# Reshaping a nanobody against a glutathione transferase

The nanobody covered a compact surface on a glutathione transferase from Burkholderiaceae: a short helix, the loop that follows it, and two strand segments joined by a turn. All structures and binding outcomes described here came from computation, and none was measured in an experiment.

Target sequence: MRVQFRSSTTLVEIAKAVIHRSQAFQASRYLASLSTGFGLSSHSRQESFMLKIHHLGHSQSERVVWLCEELSVPYELEKYTRDAVTRLSPPELKALHPLGAAPLVEVEGMLLAESAAIVEFILARYGHGRLQLAPDHPDFASYLYWFHFANGNLQPVMGRSMMVGRCGLAPDHPIQASVQERLDKVLALLEARLAQNDYLAGSDFTAADIMSVFSLTTMRLFHSVDLTPYPYILAYLQRIGARPAYQRAMAKGDPDLTPLLT

Starting nanobody: QVQLQESGGGLVQAGGSLRLSCAASGRTDSILNMGWFRQAPGKEREFVAAIFLSTGTANYADSVKGRFTISRDNAKNTVYLQMNSLKPEDTAVYYCAARLIIGGINQLPYWGQGTQVTVSS

Computed backbone of the complex, before any changes:
Amino acid sequence: MRVQFRSSTTLVEIAKAVIHRSQAFQASRYLASLSTGFGLSSHSRQESFMLKIHHLGHSQSERVVWLCEELSVPYELEKYTRDAVTRLSPPELKALHPLGAAPLVEVEGMLLAESAAIVEFILARYGHGRLQLAPDHPDFASYLYWFHFANGNLQPVMGRSMMVGRCGLAPDHPIQASVQERLDKVLALLEARLAQNDYLAGSDFTAADIMSVFSLTTMRLFHSVDLTPYPYILAYLQRIGARPAYQRAMAKGDPDLTPLLT
Amino acid sequence: QVQLQESGGGLVQAGGSLRLSCAASGRTDSILNMGWFRQAPGKEREFVAAIFLSTGTANYADSVKGRFTISRDNAKNTVYLQMNSLKPEDTAVYYCAARLIIGGINQLPYWGQGTQVTVSS
């Protein structure tokens, strides 16, 4: 069986006119595919990576670094540090996408955005059925639910709680109380699920876990949430923290951070 | 299928000014943003400035903020880099880049040939 798939190779040409024609067929490449590599990269980079991860430190882009470590997918890591004053993406990352958000992944001639879409793309193209449940699996609907729970419920409620908390409202203010109540319900739902299962989709670690762990850990750098009421979430985070791929991903992407597993 | 033509490079004394231009042709209705990168000898290519064509939102590297201004002329599919208060460390080949968006998906950038900027002390 032949995979209809061609590597993104840029021809780099010595003559100026030839370089212009080469760019017309393959963007942003010099000296042909012959030996000089991609994007003015050294020739050694031509053989290394199908993927380039634009990783913002202390951000949800850890999901993609971690996924690639779990799958043993080769990747190049471009690291960005948050602005010291605004805590937002630096200008060179903001320039890549109108929303200025990470993760961003270069793959197959595209720059993909949306962490869930990126994770699904990598699973479909490079995962070979790993870290997901097949459509005919009896827990497939649960896998989908918990995969999308991360960006549909967990991260948004953490973000809303964080922003409302910065307004300095009294604890009994109706808006503050409403946001806290919703956060409590979301965490209780996670707690109940993990009381019955080692992982979110069931007995096996899947991409559903990769999607949710950021909000339960690294995101707490920006929004302090007390997890002591949730012993099953805490036990789950200890299982996550023991995974060698998680340890490698965090060490590569955020070497200055001790993962917030408690 | 976008071609980029840079102009405006040259030699200038420290403290001087230059204005770079980059005109885009071909499939210009799909351009999301345009910008400038630079590469000094023996160094990696680095981001300088970029502008989103639809909103005019600009982003600048810290090293040039306050000295460089990127602007657009959408009628001409051209962006400009006004470089003021130039320093010897601004000496580099300056590359124009344009990134397309097709079907909501950003594409890898198209690059110009580069234009040399040399700032003498």
């Amino acid at each position: 069986m032949r995979v209809q798939f061609r590597s993104s190779t840029t021809l780099v040409e010595i003559a100026k006119a030839v370089i212009h024609r080469s760019q017309a067929f393959q963007a942003s490449r010099y000296l042909a595919s012959l030996s000089t590599g991609f994007g003015l990269s050294s020739h050694s980079r031509q053989e290394s990576f199908m993927l380039k991860i634009h990783h913002l430190g202390h951000s949800q882009s850890e999901r993609v670094v971690w996924l690639c470590e779990e799958l043993s997918v080769p990747y190049e890591l471009e690291k960005y540090t948050r602005d010291a004053v605004t805590r937002l993406s630096p200008p060179e990352l903001k320039a890549l996408h109108p929303l200025g958000a990470a993760p961003l992944v270069e793959v197959e001639g595209m720059l993909l955005a949306e962490s869930a879409a990126i994770v699904e793309f990598i699973l479909a193209r490079y995962g070979h059925g790993r870290l997901q449940l097949a459509p005919d699996h009896p827990d497939f609907a649960s896998y989908l639910y918990w995969f999308h729970f991360a960006n549909g419920n967990l991260q948004p409620v953490m973000g809303r709680s964080m922003m409302v908390g910065r307004c300095g409202l009294a604890p009994d203010h109706p808006i503050q109380a409403s946001v806290q109540e919703r956060l409590d319900k979301v965490l209780a739902l996670l707690e109940a699920r993990l009381a019955q299962n080692d992982y979110l989709a069931g007995s096996d670690f899947t991409a559903a876990d990769i999607m949710s762990v950021f909000s339960l850990t690294t995101m707490r750098l920006f929004h302090s949430v007390d997890l002591t009421p949730y012993p099953y979430i805490l036990a789950y985070l200890q299982r996550i923290g023991a995974r060698p791929a998680y340890q490698r991903a965090m060490a590569k992407g955020d070497p200055d951070l001790t993962p917030l597993l408690t | 299928q976008v071609q980029l033509q840079e102009s405006g490079g040259g030699l200038v004394q420290a403290g001087g000014s230059l204005r770079l231009s980059c005109a885009a042709s071909g499939r210009t209705d799909s351009i999301l943003n345009m910008g400038w990168f630079r590469q000094a000898p023996g160094k990696e290519r680095e981001f300088v400035a970029a502008i989103f064509l639809s909103t005019g939102t600009a982003n600048y590297a810290d090293s040039v903020k306050g000295r460089f201004t990127i602007s657009r002329d959408n009628a001409k599919n051209t962006v400009y880099l006004q470089m003021n208060s130039l320093k010897p460390e601004d000496t580099a080949v300056y590359y124009c880049a344009a990134r397309l968006i097709i079907g909501g998906i950003n594409q890898l950038p198209y690059w110009g040939q580069g234009t040399q900027v040399t700032v003498s002390s």

Residues are numbered sequentially along each chain, not by an antibody scheme. Target residues are always identified as such, and all others belong to the nanobody.

At the helix, framework residue Phe47 rested against target Pro91, Glu92 and Ala95, while CDR1 and CDR2 spanned the helix and the loop carrying target His97 and Pro98. CDR3 ran along the strands and turn, from target Glu106 to Leu111. Each mutant was made from the current lead, initially the starting nanobody, and compared with it.

## The helix, the loop and the neighboring strands

The first mutant combined Leu32Ala, Phe52Tyr and Tyr110Phe. Leu32 had touched target Pro98, Phe52 had covered target Ala95, His97 and Pro98, and Tyr110 had no consistent partner. Computed binding went down sharply, and no reliable complex emerged. Lost packing at position 32 or a poorly accommodated hydroxyl at 52 may have contributed.

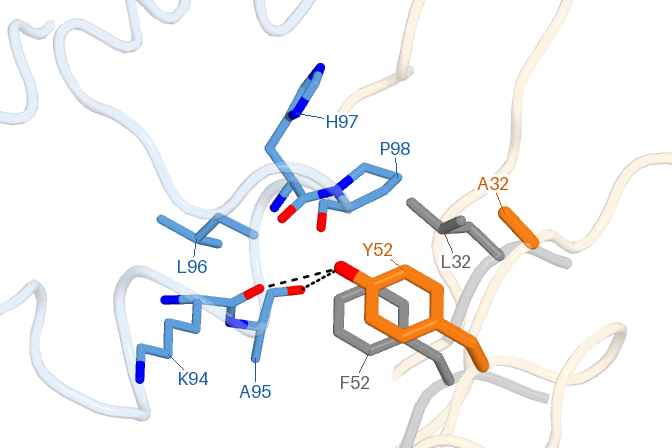
Phe52Tyr and Leu32Ala beside target Lys94 to Pro98, with old side chains in gray, new ones in orange and target residues in blue. Each close-up shows one of several predicted models, with close polar atoms joined by dashes; the text follows the consensus of the predictions, so the two can differ.

Leu32Thr and Phe52Asn altered the same two loop contacts, while Leu108Ile changed a CDR3 residue that lay against target Glu106 and Gly109. The calculation strongly disfavored this set and could not place the nanobody with confidence. Two smaller, polar side chains probably made a poor cover for the target's nonpolar proline ring.

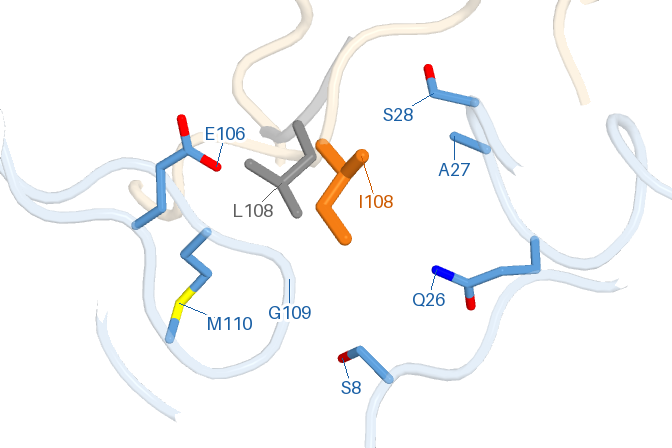
Leu108Ile, laid onto the earlier pose, near target Glu106, Gly109 and Met110.

Next came Leu32Phe, Asn33Tyr and Asn59Lys. Beside Leu32 and its proline contact, Asn33 had hydrogen-bonded to the backbone of target Ala95, and Asn59 in CDR2 had met target Pro91 and Lys94. These mutations were predicted to weaken binding greatly. No dependable pose remained, perhaps because two new rings crowded the loop or because target Lys94 repelled the added lysine.

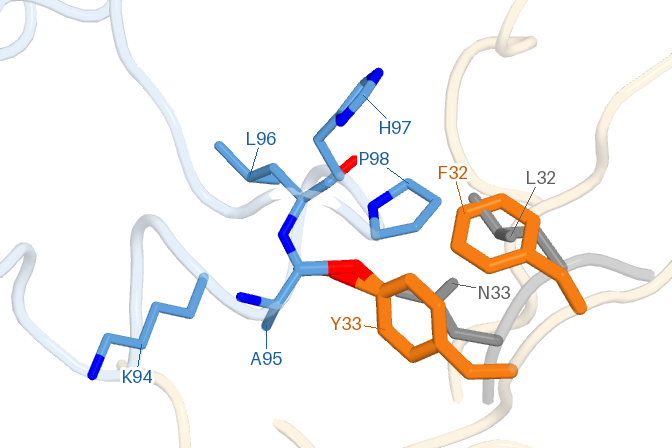
Asn33Tyr and Leu32Phe near target Ala95, Leu96 and Pro98.

Ser30Arg and Gln107Arg changed the rim, where Ser30 had no regular contact and Gln107 only grazed target Gly109 and Met110. Computed binding stayed about level, so neither was kept. The pose shifted, with Arg107 against target Met110 and Arg30 still free. A fuller contact did not by itself make a better design.

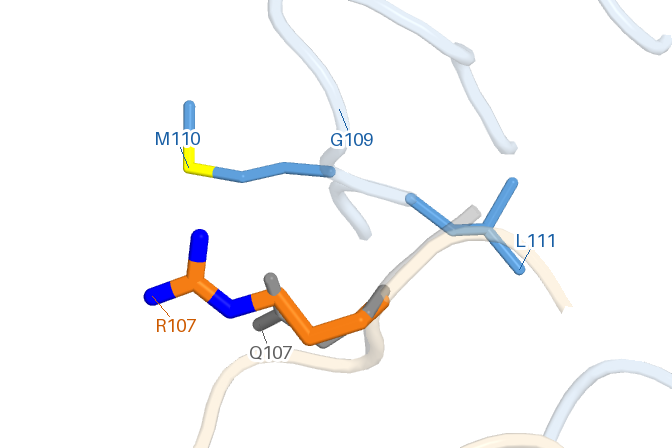
Gln107Arg beside target Gly109, Met110 and Leu111.

Phe52Leu, Asn106Ser and Tyr110Asn replaced the ring over the target loop, a central CDR3 residue and the unengaged tyrosine. Asn106 had hydrogen-bonded to the backbone of target Leu96, and had both leaned on target Leu111 and paired with its backbone. The combination was computed to be highly unfavorable, with no trustworthy pose. Shrinking two contact residues at once plausibly left too little surface to hold the target.

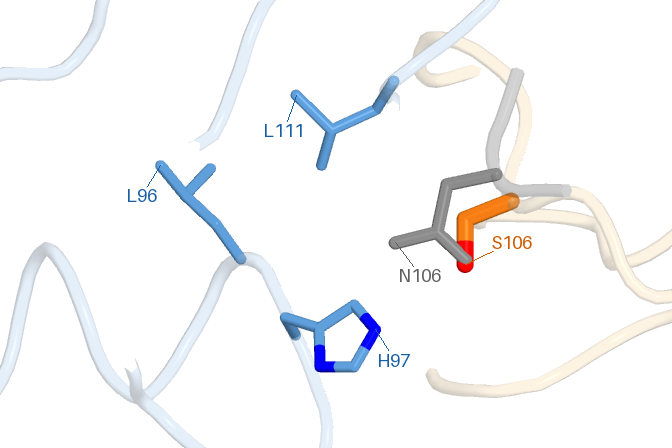
Asn106Ser among target Leu96, His97 and Leu111.

Leu32Asn and Asn106Ile swapped polarity in opposite directions, at the contact with target Pro98 and the one with target Leu96 and Leu111. Computed binding went up markedly, and this mutant became the current lead.

Ile106 lost the hydrogen bond to target Leu96 but nestled against target His97 and Leu111, keeping the backbone bond to the latter. In the shifted pose, Phe52 also reached target Leu96, and Arg99 formed a salt bridge with target Glu106. Asn32 held no steady contact. The likeliest reading is that the space between the target's histidine and leucine suited a hydrophobic side chain better than an amide, although the two mutations were not tested separately.

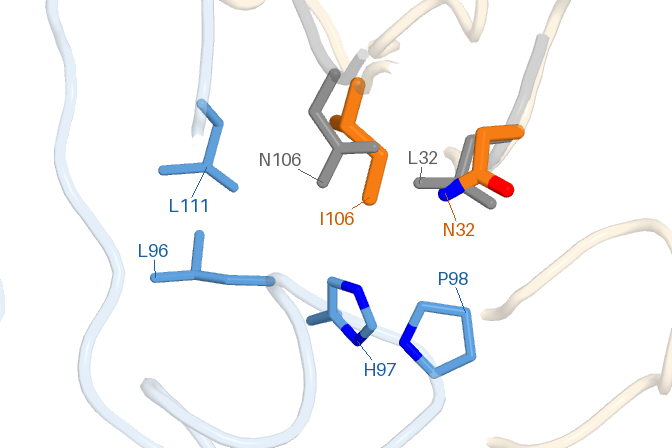
Asn106Ile and Leu32Asn near target His97, Pro98 and Leu111, with the old nanobody laid onto the new pose.

With Asn32 and Ile106 in place, Phe52Ala was paired with Tyr110Phe. Phe52 had spanned target Ala95 to Pro98, while Tyr110 still lacked a partner. The pair was heavily disfavored by the calculation and gave no convincing complex. A methyl group presumably could not replace a ring lying across that stretch.

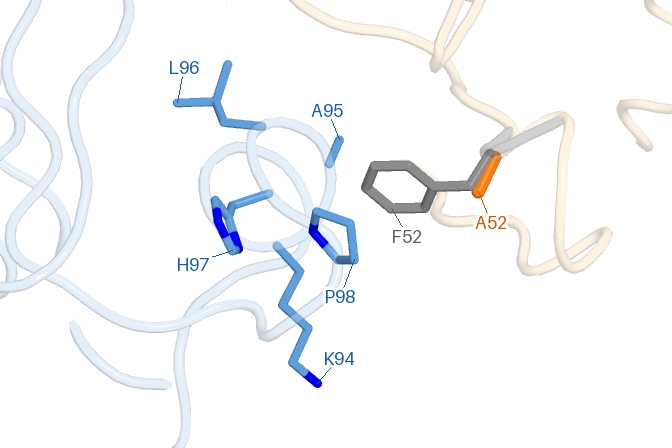
Phe52Ala, laid onto the earlier pose, facing target Ala95 to Pro98.

Another mutant carried Phe52Glu, Arg99Met and Pro109Phe, replacing the same ring, the arginine paired with target Glu106, and a proline without a stable contact. Computed binding fell steeply, and the nanobody's position became uncertain. Methionine cannot form a salt bridge, and burying a glutamate against the loop would cost it its surrounding water, so either change could have been responsible.

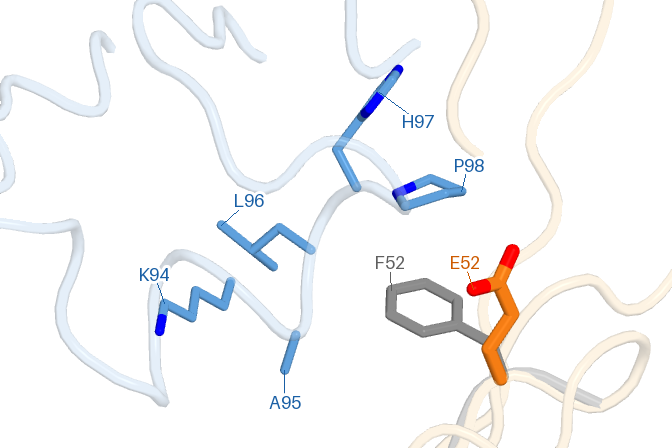
Phe52Glu, laid onto the earlier pose, beside target Lys94 to Pro98.

## CDR3 along the strands and turn

Leu108Ala and Pro109Trp changed two neighbors. Leu108 had touched target Glu106 and Gly109 and shared a backbone hydrogen bond with that glycine, whereas Pro109 had been unengaged. The calculation showed no real preference, and the current lead stayed. Ala108 kept only the glycine interactions, but as the pose moved, Trp109 met target Leu96 and Arg99 met target Leu111. The gains may have offset the loss.

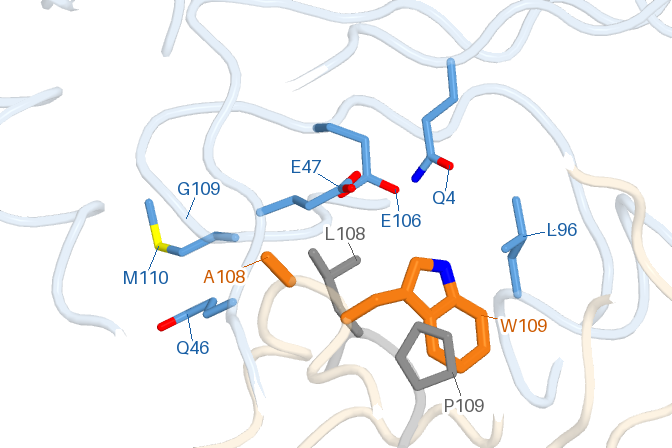
Leu108Ala and Pro109Trp near target Leu96, Glu106 and Gly109.

Ile105Gln, Ile106Ala and Tyr110Thr followed. Ile105 had rested on target Met110 and Ile106 on target His97 and Leu111, with Tyr110 contributing no lasting contact. The trio was predicted to weaken binding severely and yielded no reliable pose. Removing both isoleucines probably stripped CDR3 of much of its hydrophobic grip.

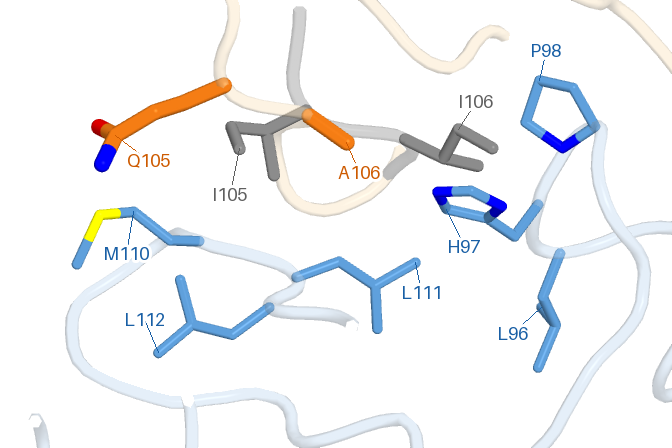
Ile106Ala and Ile105Gln near target His97, Met110 and Leu111.

Ile105Ala shortened the side chain on target Met110, and Tyr110Phe took the hydroxyl off the partnerless tyrosine. Computed binding dropped a long way, and the complex was no longer well defined. Lost packing against the methionine is the simplest explanation, though Tyr110 may have helped shape CDR3 without touching the target.

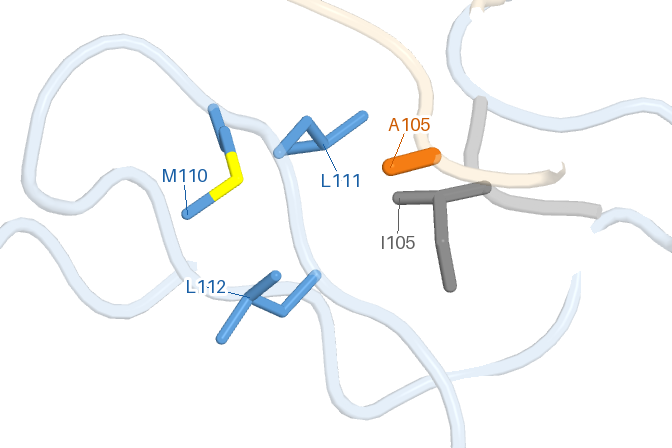
Ile105Ala beside target Met110, Leu111 and Leu112.

Ser30Arg, Ile101Glu and Leu108Val came together. Of the old residues, only Leu108 had steadily engaged the target, at its Glu106 and Gly109. The set was computed to be favorable, and all three mutations joined the current lead.

Val108 kept the same partners and backbone hydrogen bond, while Arg30 and Glu101 found no steady partner. The pose shifted, and Asn33 lost its hydrogen bond to target Ala95. These contacts did not explain the gain. Valine's preference for an extended backbone may have helped CDR3 pair with the target.

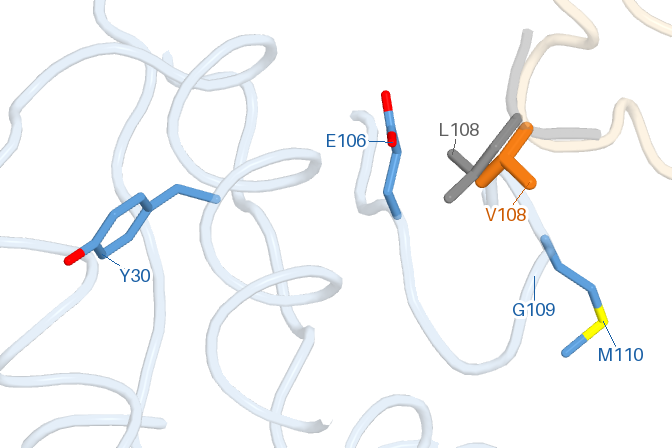
Leu108Val near target Glu106, Gly109 and Met110.

## Across the interface, from helix to strand

In this background, Phe52Val and Ile106Val reduced the side chains covering target Ala95 to Pro98 and bridging target His97 and Leu111. The calculation disfavored them by a wide margin and found no secure placement. Valine is hydrophobic, but it was probably too short at one or both sites.

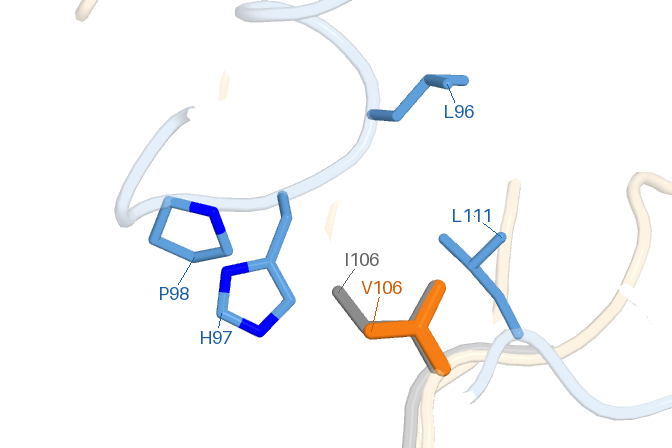
Ile106Val, laid onto the earlier pose, near target His97 and Leu111.

Asn33Trp, Phe52Ile and Ile106Asp changed those two positions along with Asn33, which by then only brushed target Ala95 and Leu96. Predicted binding was far weaker, with no credible pose. A carboxylate against target Leu111 seems a poor match, although the missing phenyl ring or the bulky tryptophan could also have mattered.

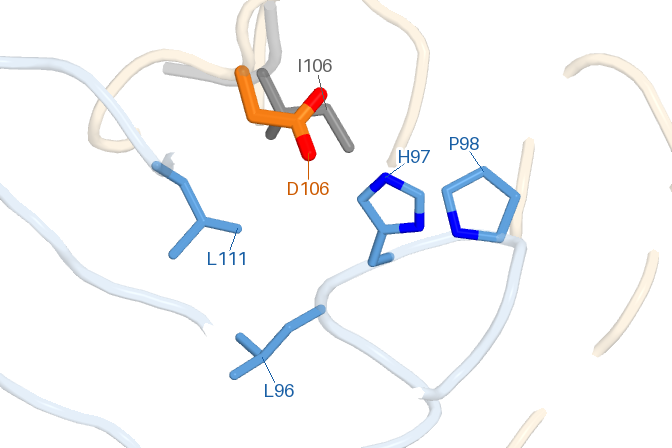
Ile106Asp, laid onto the earlier pose, among target Leu96, His97 and Leu111.

Ala58Thr and Gln107Arg were combined with the reversion Val108Leu. Ala58 had no regular partner, Gln107 had skimmed target Gly109 to Leu111, and Val108 had sat against target Glu106 and Gly109. Computed binding went down. Arg107 reached target Met110 and Leu108 kept valine's contacts, but the pose moved and Asn59 lost target Pro91. Since Gln107Arg had earlier appeared in a neutral mutant, this fitted a preference for valine at 108, though an indirect effect of the non-contacting Thr58 remained possible.

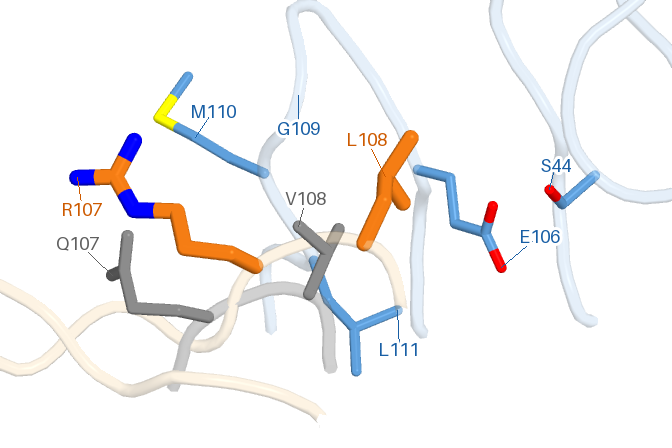
Val108Leu and Gln107Arg along target Glu106, Gly109, Met110 and Leu111.

Asn32Arg and Phe52Met replaced a glancing contact with target Pro98 and the broad one across target Ala95 to Pro98. This mutant was computed to be strongly unfavorable. In its altered pose, Arg32 still only grazed the proline, Met52 held that residue alone, and Asn59 lost target Lys94. A flexible chain apparently could not cover the surface as a flat ring had.

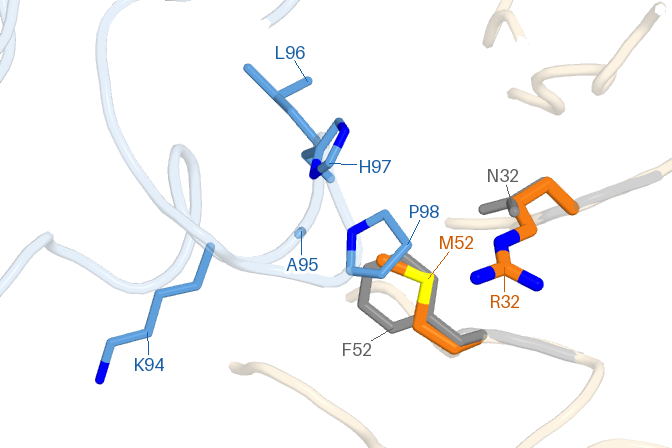
Phe52Met and Asn32Arg near target Lys94 to Pro98, with the old nanobody laid onto the new pose.

Asn59Gln lengthened a side chain lying on target Pro91, Lys94 and Ala95, while Ile106Val shortened the one between target His97 and Leu111. The pair was predicted to weaken binding and was not kept. Despite a shift in pose, Gln59 retained the helix contacts, whereas Val106 held target Leu111 but no longer reached target His97. This suggested that isoleucine's extra carbon helped bridge loop and strand, though glutamine may have carried its own cost.

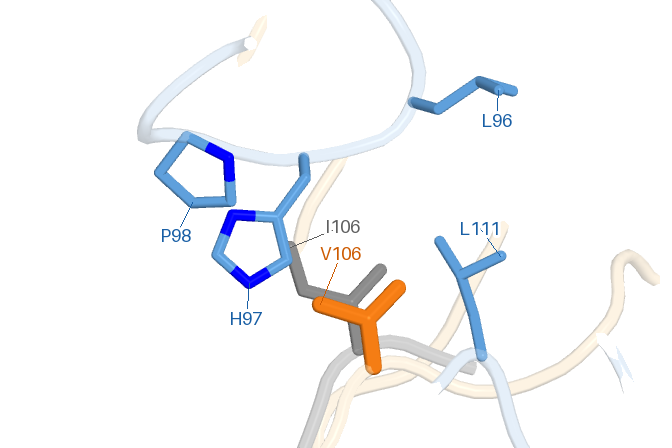
Ile106Val beside target Leu96, His97, Pro98 and Leu111.

## The whole interface

The best design carried Ser30Arg, Leu32Asn, Ile101Glu, Asn106Ile and Leu108Val. The calculation strongly favored it over the starting nanobody and modelled its interface with confidence.

Final nanobody: QVQLQESGGGLVQAGGSLRLSCAASGRTDRINNMGWFRQAPGKEREFVAAIFLSTGTANYADSVKGRFTISRDNAKNTVYLQMNSLKPEDTAVYYCAARLEIGGIIQVPYWGQGTQVTVSS

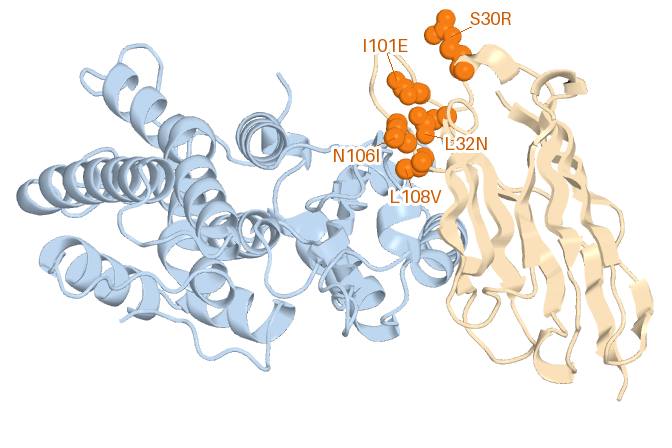
The final complex, with the target in pale blue, the nanobody in pale orange and side chains that differ from the start as orange spheres.

On the target's helix and loop, the predictions favored broad aromatic cover from Phe47 and Phe52, with the small amide of Asn59 alongside. Phe47 was never varied. Every mutant that replaced Phe52 fared far worse, although each carried other mutations too.

Along the strands, they favored branched hydrophobic side chains: Ile105 on target Met110, Ile106 between target His97 and Leu111, and Val108 at the turn. Backbone hydrogen bonds to target Leu111 and Gly109 aligned this segment, and the positive charge of Arg99 complemented target Glu106.

The predictions argued against giving up the phenyl ring at 52, putting small or polar residues at 105 and 106, or assuming that Tyr110 was dispensable because it lacked a contact. New charges were accommodated at 30 and 101, outside the contact surface, while the center favored close nonpolar packing.